# Shaping a nanobody against the ribonuclease P protein component

How do you grip a surface crowded with positive charge? On the ribonuclease P protein component from Desulfobacterales, our site mixes lysines and arginines with hydrophobic side chains and exposed backbone. A binder must make up for the water it strips from each polar group it buries.

All structures and binding effects here are computed predictions, not experimental observations.

Target: MMHPGGERIQKRDKLLKRSKFLYLARYGHSVHNRYFVVAYCSNRFGRPRLGVTVTRKIGGAVVRNRLKRIVREYFRRHRHQIGESRDINVIAKKAAANVSTGQAFAALEYLFGKIREHTD

Starting nanobody: EVQLVESGGGLVQAGGSLRLSCAASGFTIDDSFMYWYRQAPGKEREWVAAILFDDPIDYADSVKGRFTISRDNSKNTVYLQMNSLKPEDTAVYYCNVKDFSGSPYARNYWGQGTQVTVSS

Structure prediction before any mutation:
Amino acid sequence: MMHPGGERIQKRDKLLKRSKFLYLARYGHSVHNRYFVVAYCSNRFGRPRLGVTVTRKIGGAVVRNRLKRIVREYFRRHRHQIGESRDINVIAKKAAANVSTGQAFAALEYLFGKIREHTD
Amino acid sequence: EVQLVESGGGLVQAGGSLRLSCAASGFTIDDSFMYWYRQAPGKEREWVAAILFDDPIDYADSVKGRFTISRDNSKNTVYLQMNSLKPEDTAVYYCNVKDFSGSPYARNYWGQGTQVTVSS
């Protein structure tokens, strides 16, 4: 059963190329807090697309996969609030290694709120 | 006061090697994305290499296989190892940092640059 607020994330909703992740980090807008950096820019696809970057400095595979799952679930539930036509890369910081789901959602809510306020 | 100080440039014959360093002070690079750019006389500044936290790492096509970016957080320093240098690598090389450790918005810092001259 789908969670409230969204459909499953489909392949077209994902940033799939490594070069796009790094392009956003280099040239996109960014906001951050203790747990995440979110890099973003406009796209021409009429929908938000999500990339998730969790590097080995964050932890082992279990920790990294858990963080990716948390971020993807937040996106699935809240993508309608991001605004259309945005490419977004969520990058975990070291402090996120032990973040609870509730703390992670609160941190993402703050950051995506900032993205919604930005019209550029 | 935040400073980025590049060093390690100089004159080298084609085929030679140089290692550039960028030492940061006034902040720690732990939560920073690190970049190298270069600007040859009469040309626009171009991106050369990126390292986010410890990955992902990426390079401009013109330097792939010859240049290696790395970071040492304990020395608050980022490096660019440049091997198999060609005359077309002649440029001023700049360190660039996006710092995510303070305010909710990234701070963008540039070094003063170090000259690399590759003679045939």

Numbering is sequential along each chain, without an antibody scheme. Each step mutates the nanobody's binding loops (CDR1 to CDR3) and is compared with the baseline, the best design so far.

## Step 1: Lys98Glu + Phe100Ser

Q: In CDR3, Lys98 hydrogen-bonds to the backbone of target Ala25 and Arg26, while Phe100 rests on target His32 and Val37. What if we reverse the charge and remove the ring?

A: Predicted affinity is far lower, and no reliable binding pose emerges. Glutamate cannot donate hydrogen bonds to backbone carbonyls and serine fills little space, so either could be responsible.

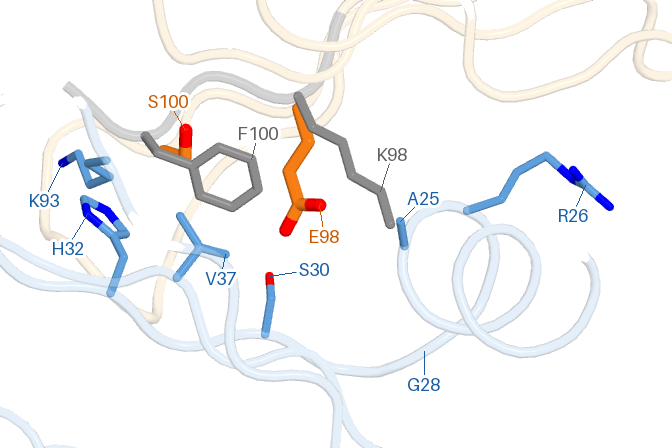
Lys98Glu + Phe100Ser overlaid on the baseline pose near target Ala25, Arg26 and His32, with old side chains gray, new ones orange and target residues blue. The close-ups each come from a single predicted structure, whose polar contacts are dashed; the text goes by what most predictions agree on, which may be fewer bonds.

## Step 2: Lys98Phe + Phe100Tyr

Q: Suppose both are aromatic. Can phenylalanine replace the lysine at target Ala25 and Arg26, with tyrosine over target His32 and Val37?

A: The pair is computed to be strongly unfavorable, leaving the pose uncertain. Losing lysine's hydrogen bonds may be costly, as may burying tyrosine's hydroxyl.

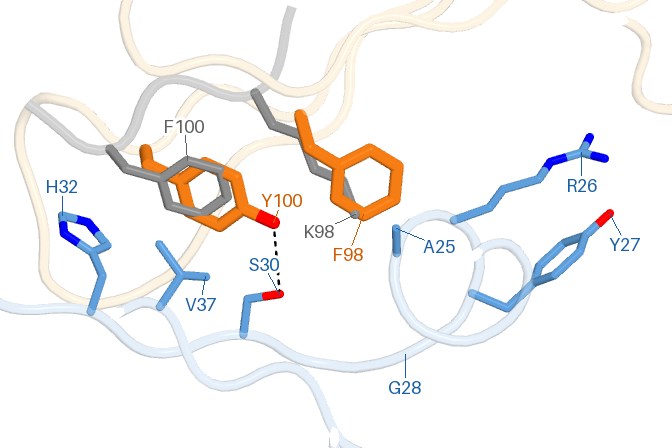
Lys98Phe + Phe100Tyr near target Ala25, Arg26, His32 and Val37.

## Step 3: Phe53Tyr + Asp55Ser

Q: In CDR2, Phe53 lies against target Lys57, Ile91 and Lys93, and Asp55 forms a salt bridge with target Arg56. How do two hydroxyl-bearing replacements fare?

A: Predicted affinity is much lower. There is no dependable pose to inspect, but a lost charge pair and a hydroxyl near hydrophobic surface are plausible causes.

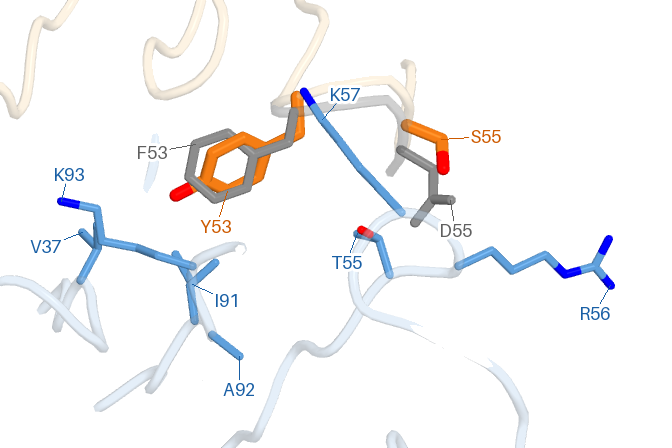
Phe53Tyr + Asp55Ser near target Arg56, Ile91 and Lys93.

## Step 4: Pro56Val + Ser103Arg + Tyr105Ser

Q: Pro56 in CDR2 contacts target Leu22 and Thr53. In CDR3, the Ser103 backbone bonds to target His32, and Tyr105 covers target Val31. What follows from changing all three?

A: The combination is computed to be unfavorable. Arg103 keeps the backbone bond, but Val56 and Ser105 only graze the target, and binder Asp31 loses its salt bridge to target Lys93. Looser packing probably contributes.

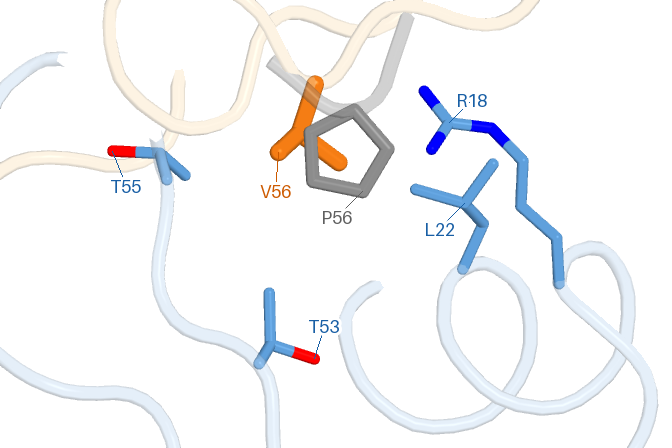
Pro56Val near target Arg18, Leu22, Thr53 and Thr55.

## Step 5: Asp54Val + Pro56Gly + Ser103Phe

Q: Asp54 in CDR2 hydrogen-bonds to target Thr55 and Lys57. What if it becomes valine, with glycine beside target Leu22 and phenylalanine beside target His32?

A: Predicted affinity is far lower, with no convincing placement. Valine has no polar side chain, and glycine may loosen the loop, though neither effect is isolated.

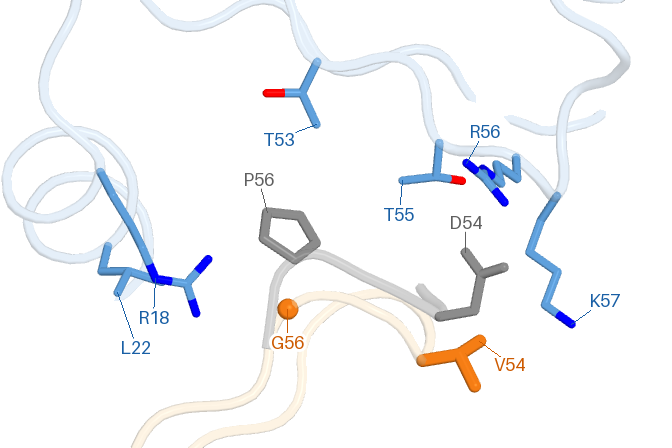
Asp54Val + Pro56Gly near target Leu22, Thr55 and Lys57.

## Step 6: Phe53Ile + Phe100Pro + Ser103Ala

Q: Phe53 meets target Ile91, while Phe100 and Ser103 bond through their backbones to target His32. Can aliphatic residues serve?

A: This set is computed to be very unfavorable, and its pose is unresolved. Proline is one suspect, since it removes both an aromatic ring and a backbone NH.

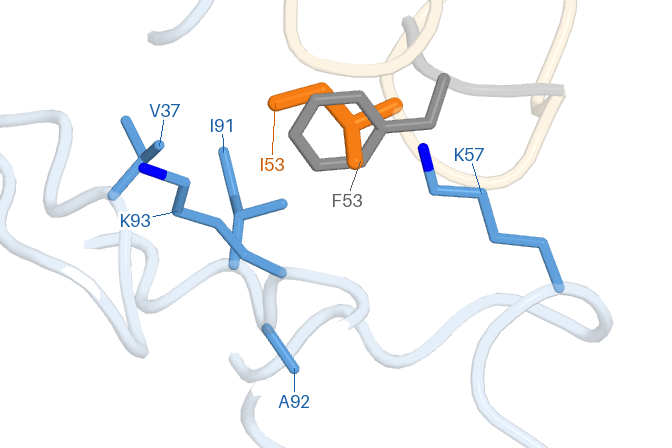
Phe53Ile overlaid on the baseline pose near target Lys57, Ile91 and Lys93.

## Step 7: Pro104Glu + Tyr105Phe

Q: In CDR3, Pro104 pairs backbone to backbone with target His32, and Tyr105 touches target Val31. What does adding an acid and removing a hydroxyl do?

A: Predicted affinity is essentially unchanged, so the starting design remains the baseline. Glu104 keeps a backbone bond to target His32 and adds a hydrogen bond to target Tyr110, while Phe105 leaves target Val31. Gain and loss may cancel.

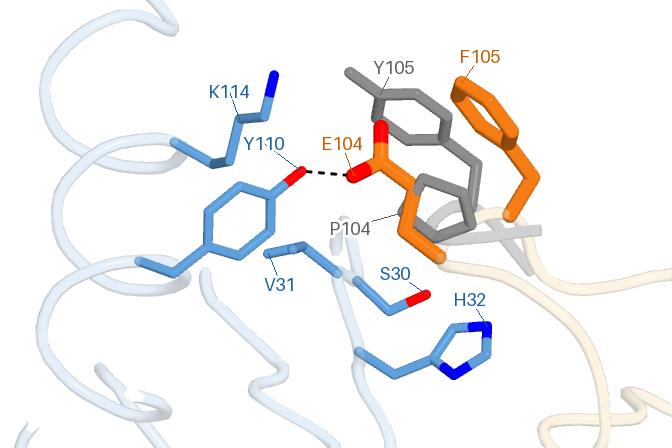
Pro104Glu + Tyr105Phe near target Val31, His32 and Tyr110.

## Step 8: Leu52Ala + Pro56Asp

Q: Leu52 in CDR2 leans on the target helix at Leu22 and Ala25, and Pro56 shares Leu22. How does this patch receive a methyl group and an acid?

A: Predicted affinity is much lower, and no trustworthy pose appears. Shrinking one side chain and charging the other probably suits this hydrophobic patch poorly.

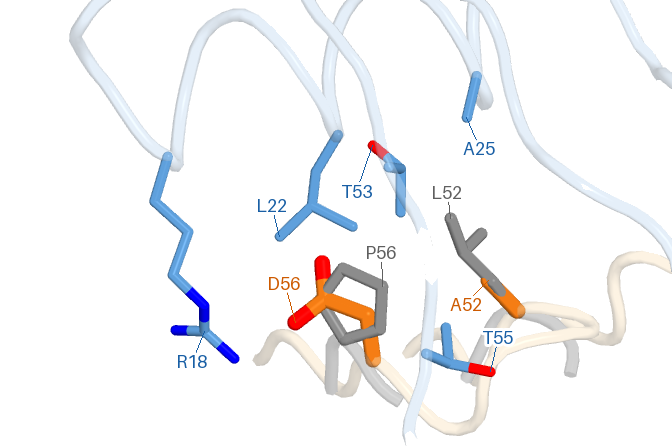
Leu52Ala + Pro56Asp overlaid on the baseline pose near target Leu22 and Ala25.

## Step 9: Asp31Gln + Asp54Tyr + Ile57Ser

Q: Asp31 in CDR1 pairs with target Lys93, Asp54 bonds to target Thr55 and Lys57, and the Ile57 backbone bonds to target Arg18. What if all become neutral and polar?

A: The change is computed to be unfavorable. Tyr54 finds contacts with target Lys57, Ile58, Lys93 and Lys94, but Gln31 hardly reaches Lys93 and Ser57 has no steady partner. The new packing may not repay losing two acids beside lysines.

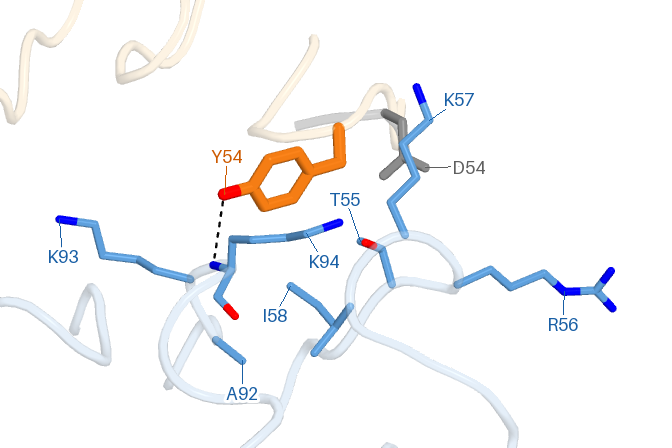
Asp54Tyr near target Lys57, Ile58, Lys93 and Lys94.

## Step 10: Asp30Tyr + Asp54Pro + Phe100Leu

Q: Asp54 and the backbone of CDR1's Asp30 both bond to target Lys57, while Phe100 covers target His32 and Val37. What do tyrosine, proline and leucine bring?

A: They give far lower predicted affinity and no settled pose. Lost negative charge, a constrained CDR2 and the missing ring at position 100 could each contribute.

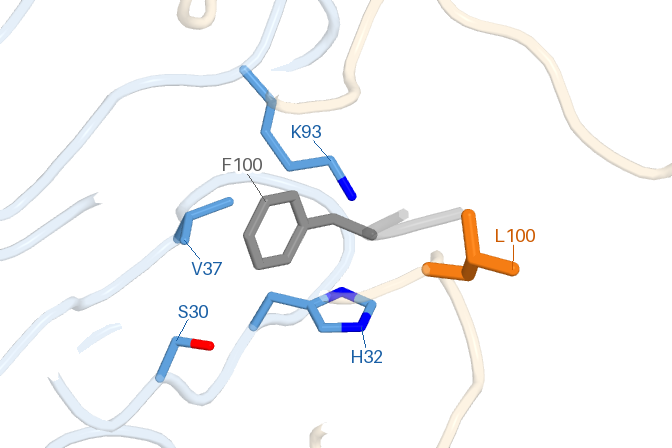
Phe100Leu overlaid on the baseline pose near target His32 and Val37.

## Step 11: Asp31Glu + Asp55Glu + Pro104Gly

Q: Asp31 and Asp55 form salt bridges with target Lys93 and Arg56, respectively, and Pro104 bonds to the backbone of target His32. What if the acids lengthen and the proline becomes glycine?

A: Predicted affinity is higher, and this becomes the baseline. Glu31 keeps its bridge, Glu55 loses its own, and binder Asp58 gains one with target Arg18. The backbones of binder Gly104 and Gly102 both engage target His32. A more flexible CDR3 may settle better, although the credit cannot be divided.

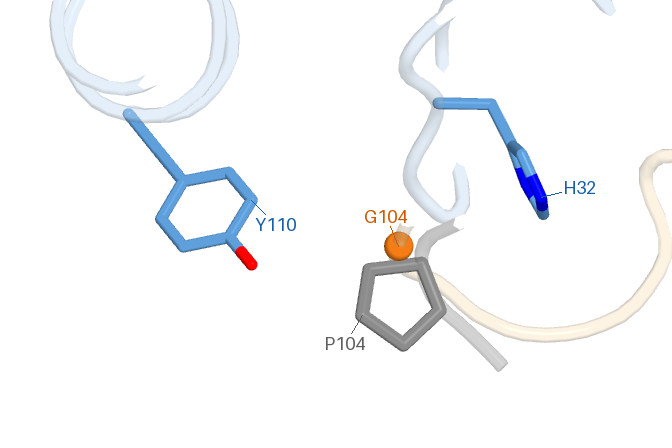
Pro104Gly near target His32 and Tyr110.

## Step 12: Glu31Tyr + Ser101Gln + Ser103Ala

Q: Glu31 pairs with target Lys93, Ser101 brushes target His32, and Ser103 now touches target Asn33. What happens when all three are replaced?

A: The result is lower predicted affinity. Gln101 and Ala103 behave like their predecessors, while Tyr31 touches target Lys93 without a charge pair. Binder Asp58 also loses its salt bridge, suggesting an electrostatic cost.

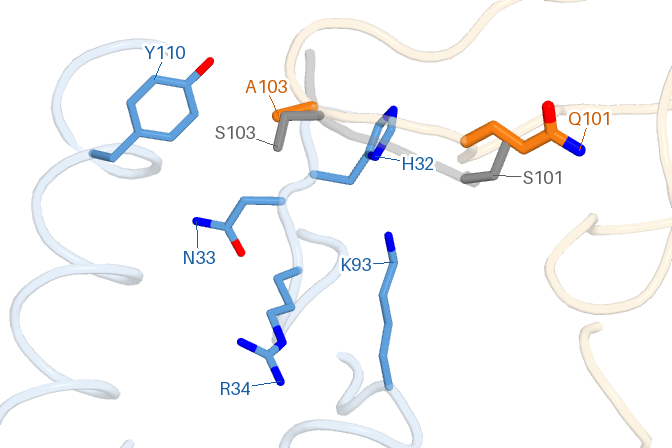
Ser101Gln + Ser103Ala near target His32 and Asn33.

## Step 13: Asp54Leu + Phe100Trp

Q: Asp54 lies against target Lys57, and Phe100 sits among target Ser30, His32 and Val37. How does more hydrophobic bulk fare?

A: It is computed to be strongly unfavorable. Leu54 shifts to target Thr55, Ile58 and Ile91, while Trp100 loses the Ser30 contact and a backbone bond to target Lys93. The larger ring may fit poorly, and another acid is gone.

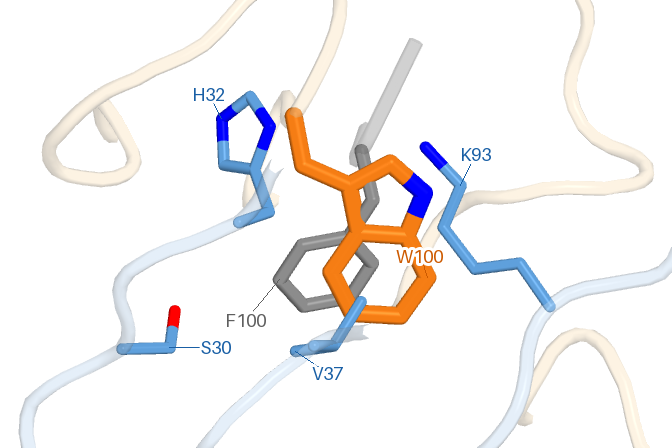
Phe100Trp near target Ser30, His32, Val37 and Lys93.

## Step 14: Tyr35Trp + Pro56Ile

Q: Tyr35 in CDR1 bonds to the backbone of target Ala25 and rests on target Arg26, while Pro56 touches target Leu22. How does extra bulk fare along this helix?

A: The pair is computed to be favorable and is carried forward. Trp35 lies across target Ala25 and Arg26, Ile56 reaches target Phe21 and Thr55, and binder Leu52 also meets Phe21. Better coverage of the helix seems to outweigh losing tyrosine's hydrogen bond and binder Glu31's salt bridge.

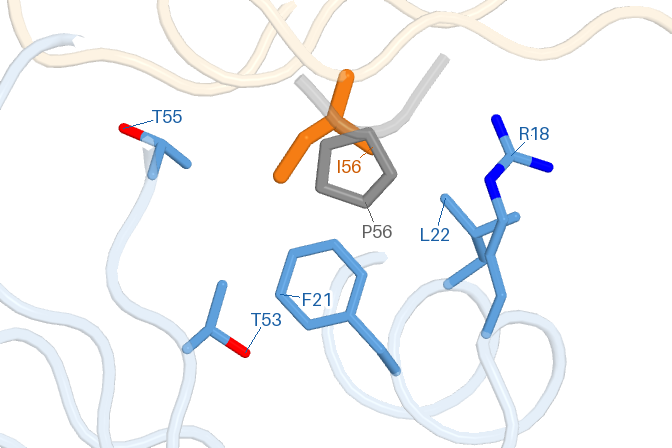
Pro56Ile near target Phe21, Leu22 and Thr55.

## Step 15: Ser101Tyr + Gly104Asp

Q: Ser101 skims target His32, whose backbone pairs with that of Gly104. What do a ring and an acid do here?

A: Predicted affinity is lower. Tyr101 adds little contact, and Asp104 bonds to target Tyr110 but gives up the backbone pairing, which may be the more valuable interaction.

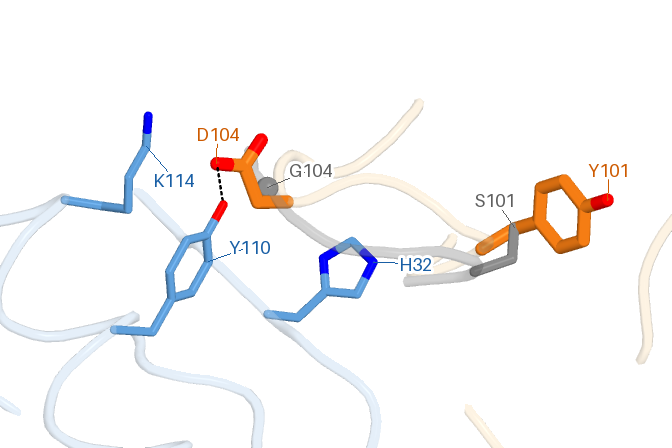
Ser101Tyr + Gly104Asp near target His32, Tyr110 and Lys114.

## Step 16: Leu52Phe + Gly102Leu

Q: Leu52 contacts target Phe21, and the Gly102 backbone in CDR3 bonds to target His32. What if both grow?

A: Predicted affinity is far lower. Yet Phe52 spans target Phe21, Leu22 and Ala25, and Leu102 keeps its bond. Binder Ser103 leaves target Asn33, but the contacts do not explain so large a drop.

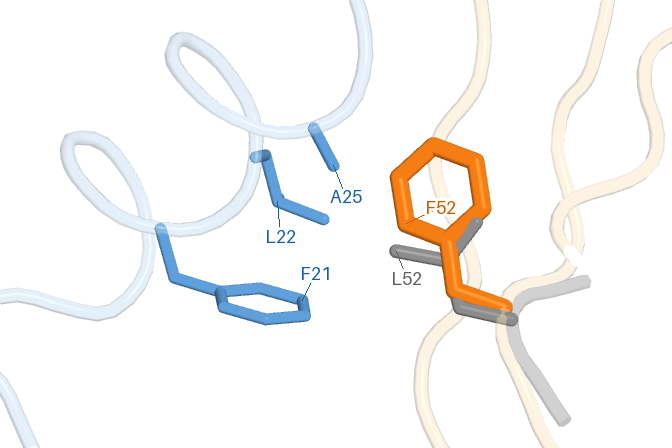
Leu52Phe near target Phe21, Leu22 and Ala25.

## Step 17: Phe33Val + Trp35Leu + Asp58Ser

Q: In CDR1, Phe33 touches target Ala25 and Ile91, and Trp35 covers target Ala25 and Arg26. In CDR2, Asp58 meets target Leu22. What if all three shrink?

A: This is computed to be highly unfavorable. Val33 loses steady contact, Leu35 retains only target Ala25, and Ser58 touches target Phe21. Binder Ile57 and Lys98 also lose hydrogen bonds, so the rings may help position the wider interface.

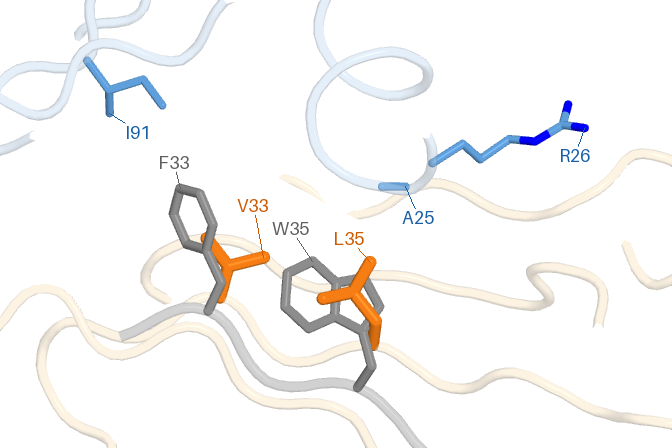
Phe33Val + Trp35Leu near target Ala25, Arg26 and Ile91.

## Step 18: Asp54Glu + Ile57Leu + Gly104Ser

Q: Asp54 now forms a salt bridge with target Lys57, while the backbones of Ile57 and Gly104 bond to target Arg18 and His32, respectively. Do conservative mutations matter?

A: Here they lower predicted affinity. Those interactions survive, and Ser104 adds a bond to target Tyr110. However, binder Gly102 and Ala106 lose backbone bonds to target His32 and Ser30, hinting that CDR3 sits less well.

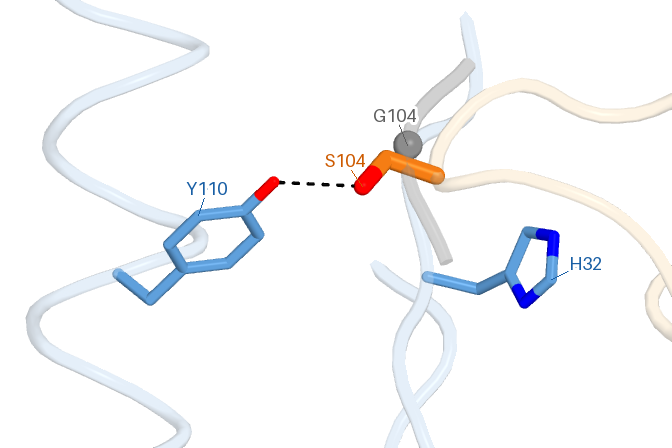
Gly104Ser near target His32 and Tyr110.

## Step 19: Phe53Leu + Asp99Asn + Ser103Arg

Q: Phe53 rests on target Ile91, Asp99 in CDR3 scarcely meets target His32, and Ser103 touches target Asn33. What comes of a smaller hydrophobe and a more positive loop?

A: Predicted affinity is higher, giving a new baseline. Leu53 keeps target Ile91, Asn99 stays peripheral, and Arg103 stretches across target Asn33 and Tyr110. Binder Gly104 and Tyr105 gain contacts with target Tyr110 and His118, respectively. This wider footprint may explain the gain, though Ser103Arg also belongs to the unfavorable set in step 4.

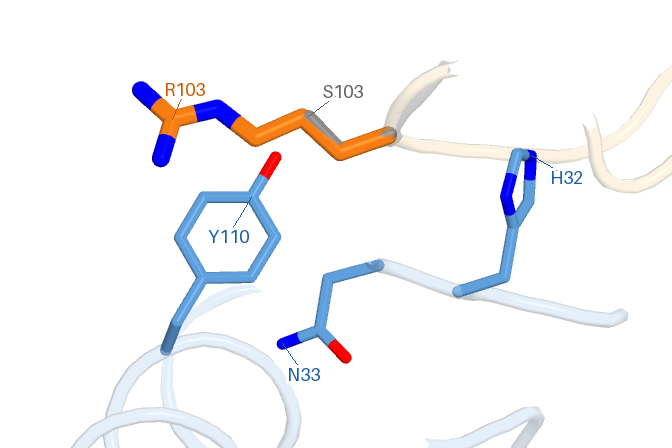
Ser103Arg near target His32, Asn33 and Tyr110.

## The resulting design

The best design combines steps 11, 14 and 19: Asp31Glu + Tyr35Trp + Phe53Leu + Asp55Glu + Pro56Ile + Asp99Asn + Ser103Arg + Pro104Gly. Its predicted affinity is far higher than the starting design's, and its interface is modelled with confidence.

Final nanobody: EVQLVESGGGLVQAGGSLRLSCAASGFTIDESFMWWYRQAPGKEREWVAAILLDEIIDYADSVKGRFTISRDNSKNTVYLQMNSLKPEDTAVYYCNVKNFSGRGYARNYWGQGTQVTVSS

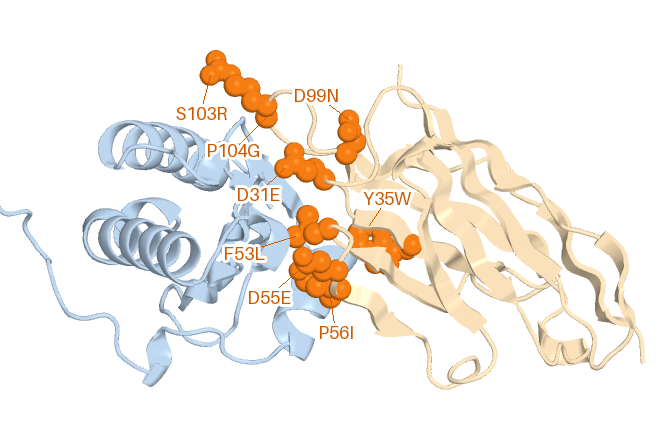
The whole final complex, with the target pale blue, the binder pale orange and side chains that differ from the start as orange spheres.

## What does this target want from a binder?

Because the mutations come in groups, lessons about single positions remain inferences.

The predictions favor hydrophobic coverage of the target helix from Phe21 to Arg26, using aromatic residues at binder positions 33 and 35, leucine at 52 and isoleucine at 56. Leucine at 53 suffices against target Ile91. They also favor acids at binder positions 30, 31, 54 and 55, near target Lys57, Lys93 and Lys94, even though individual salt bridges come and go.

In CDR3, they favor Lys98 donating hydrogen bonds to the target backbone and Phe100 seated on target His32 and Val37. Glycines at 102 and 104 suit backbone bonding to target His32, while a long side chain at 103 can reach target Tyr110.

The predictions argue against shrinking the CDR1 rings or replacing binder Asp54, Lys98 or Phe100, since every variant that does so fares worse. They also discourage chasing an extra contact, such as a side-chain hydrogen bond from position 104 to target Tyr110, at the expense of CDR3's existing backbone bonds and packing.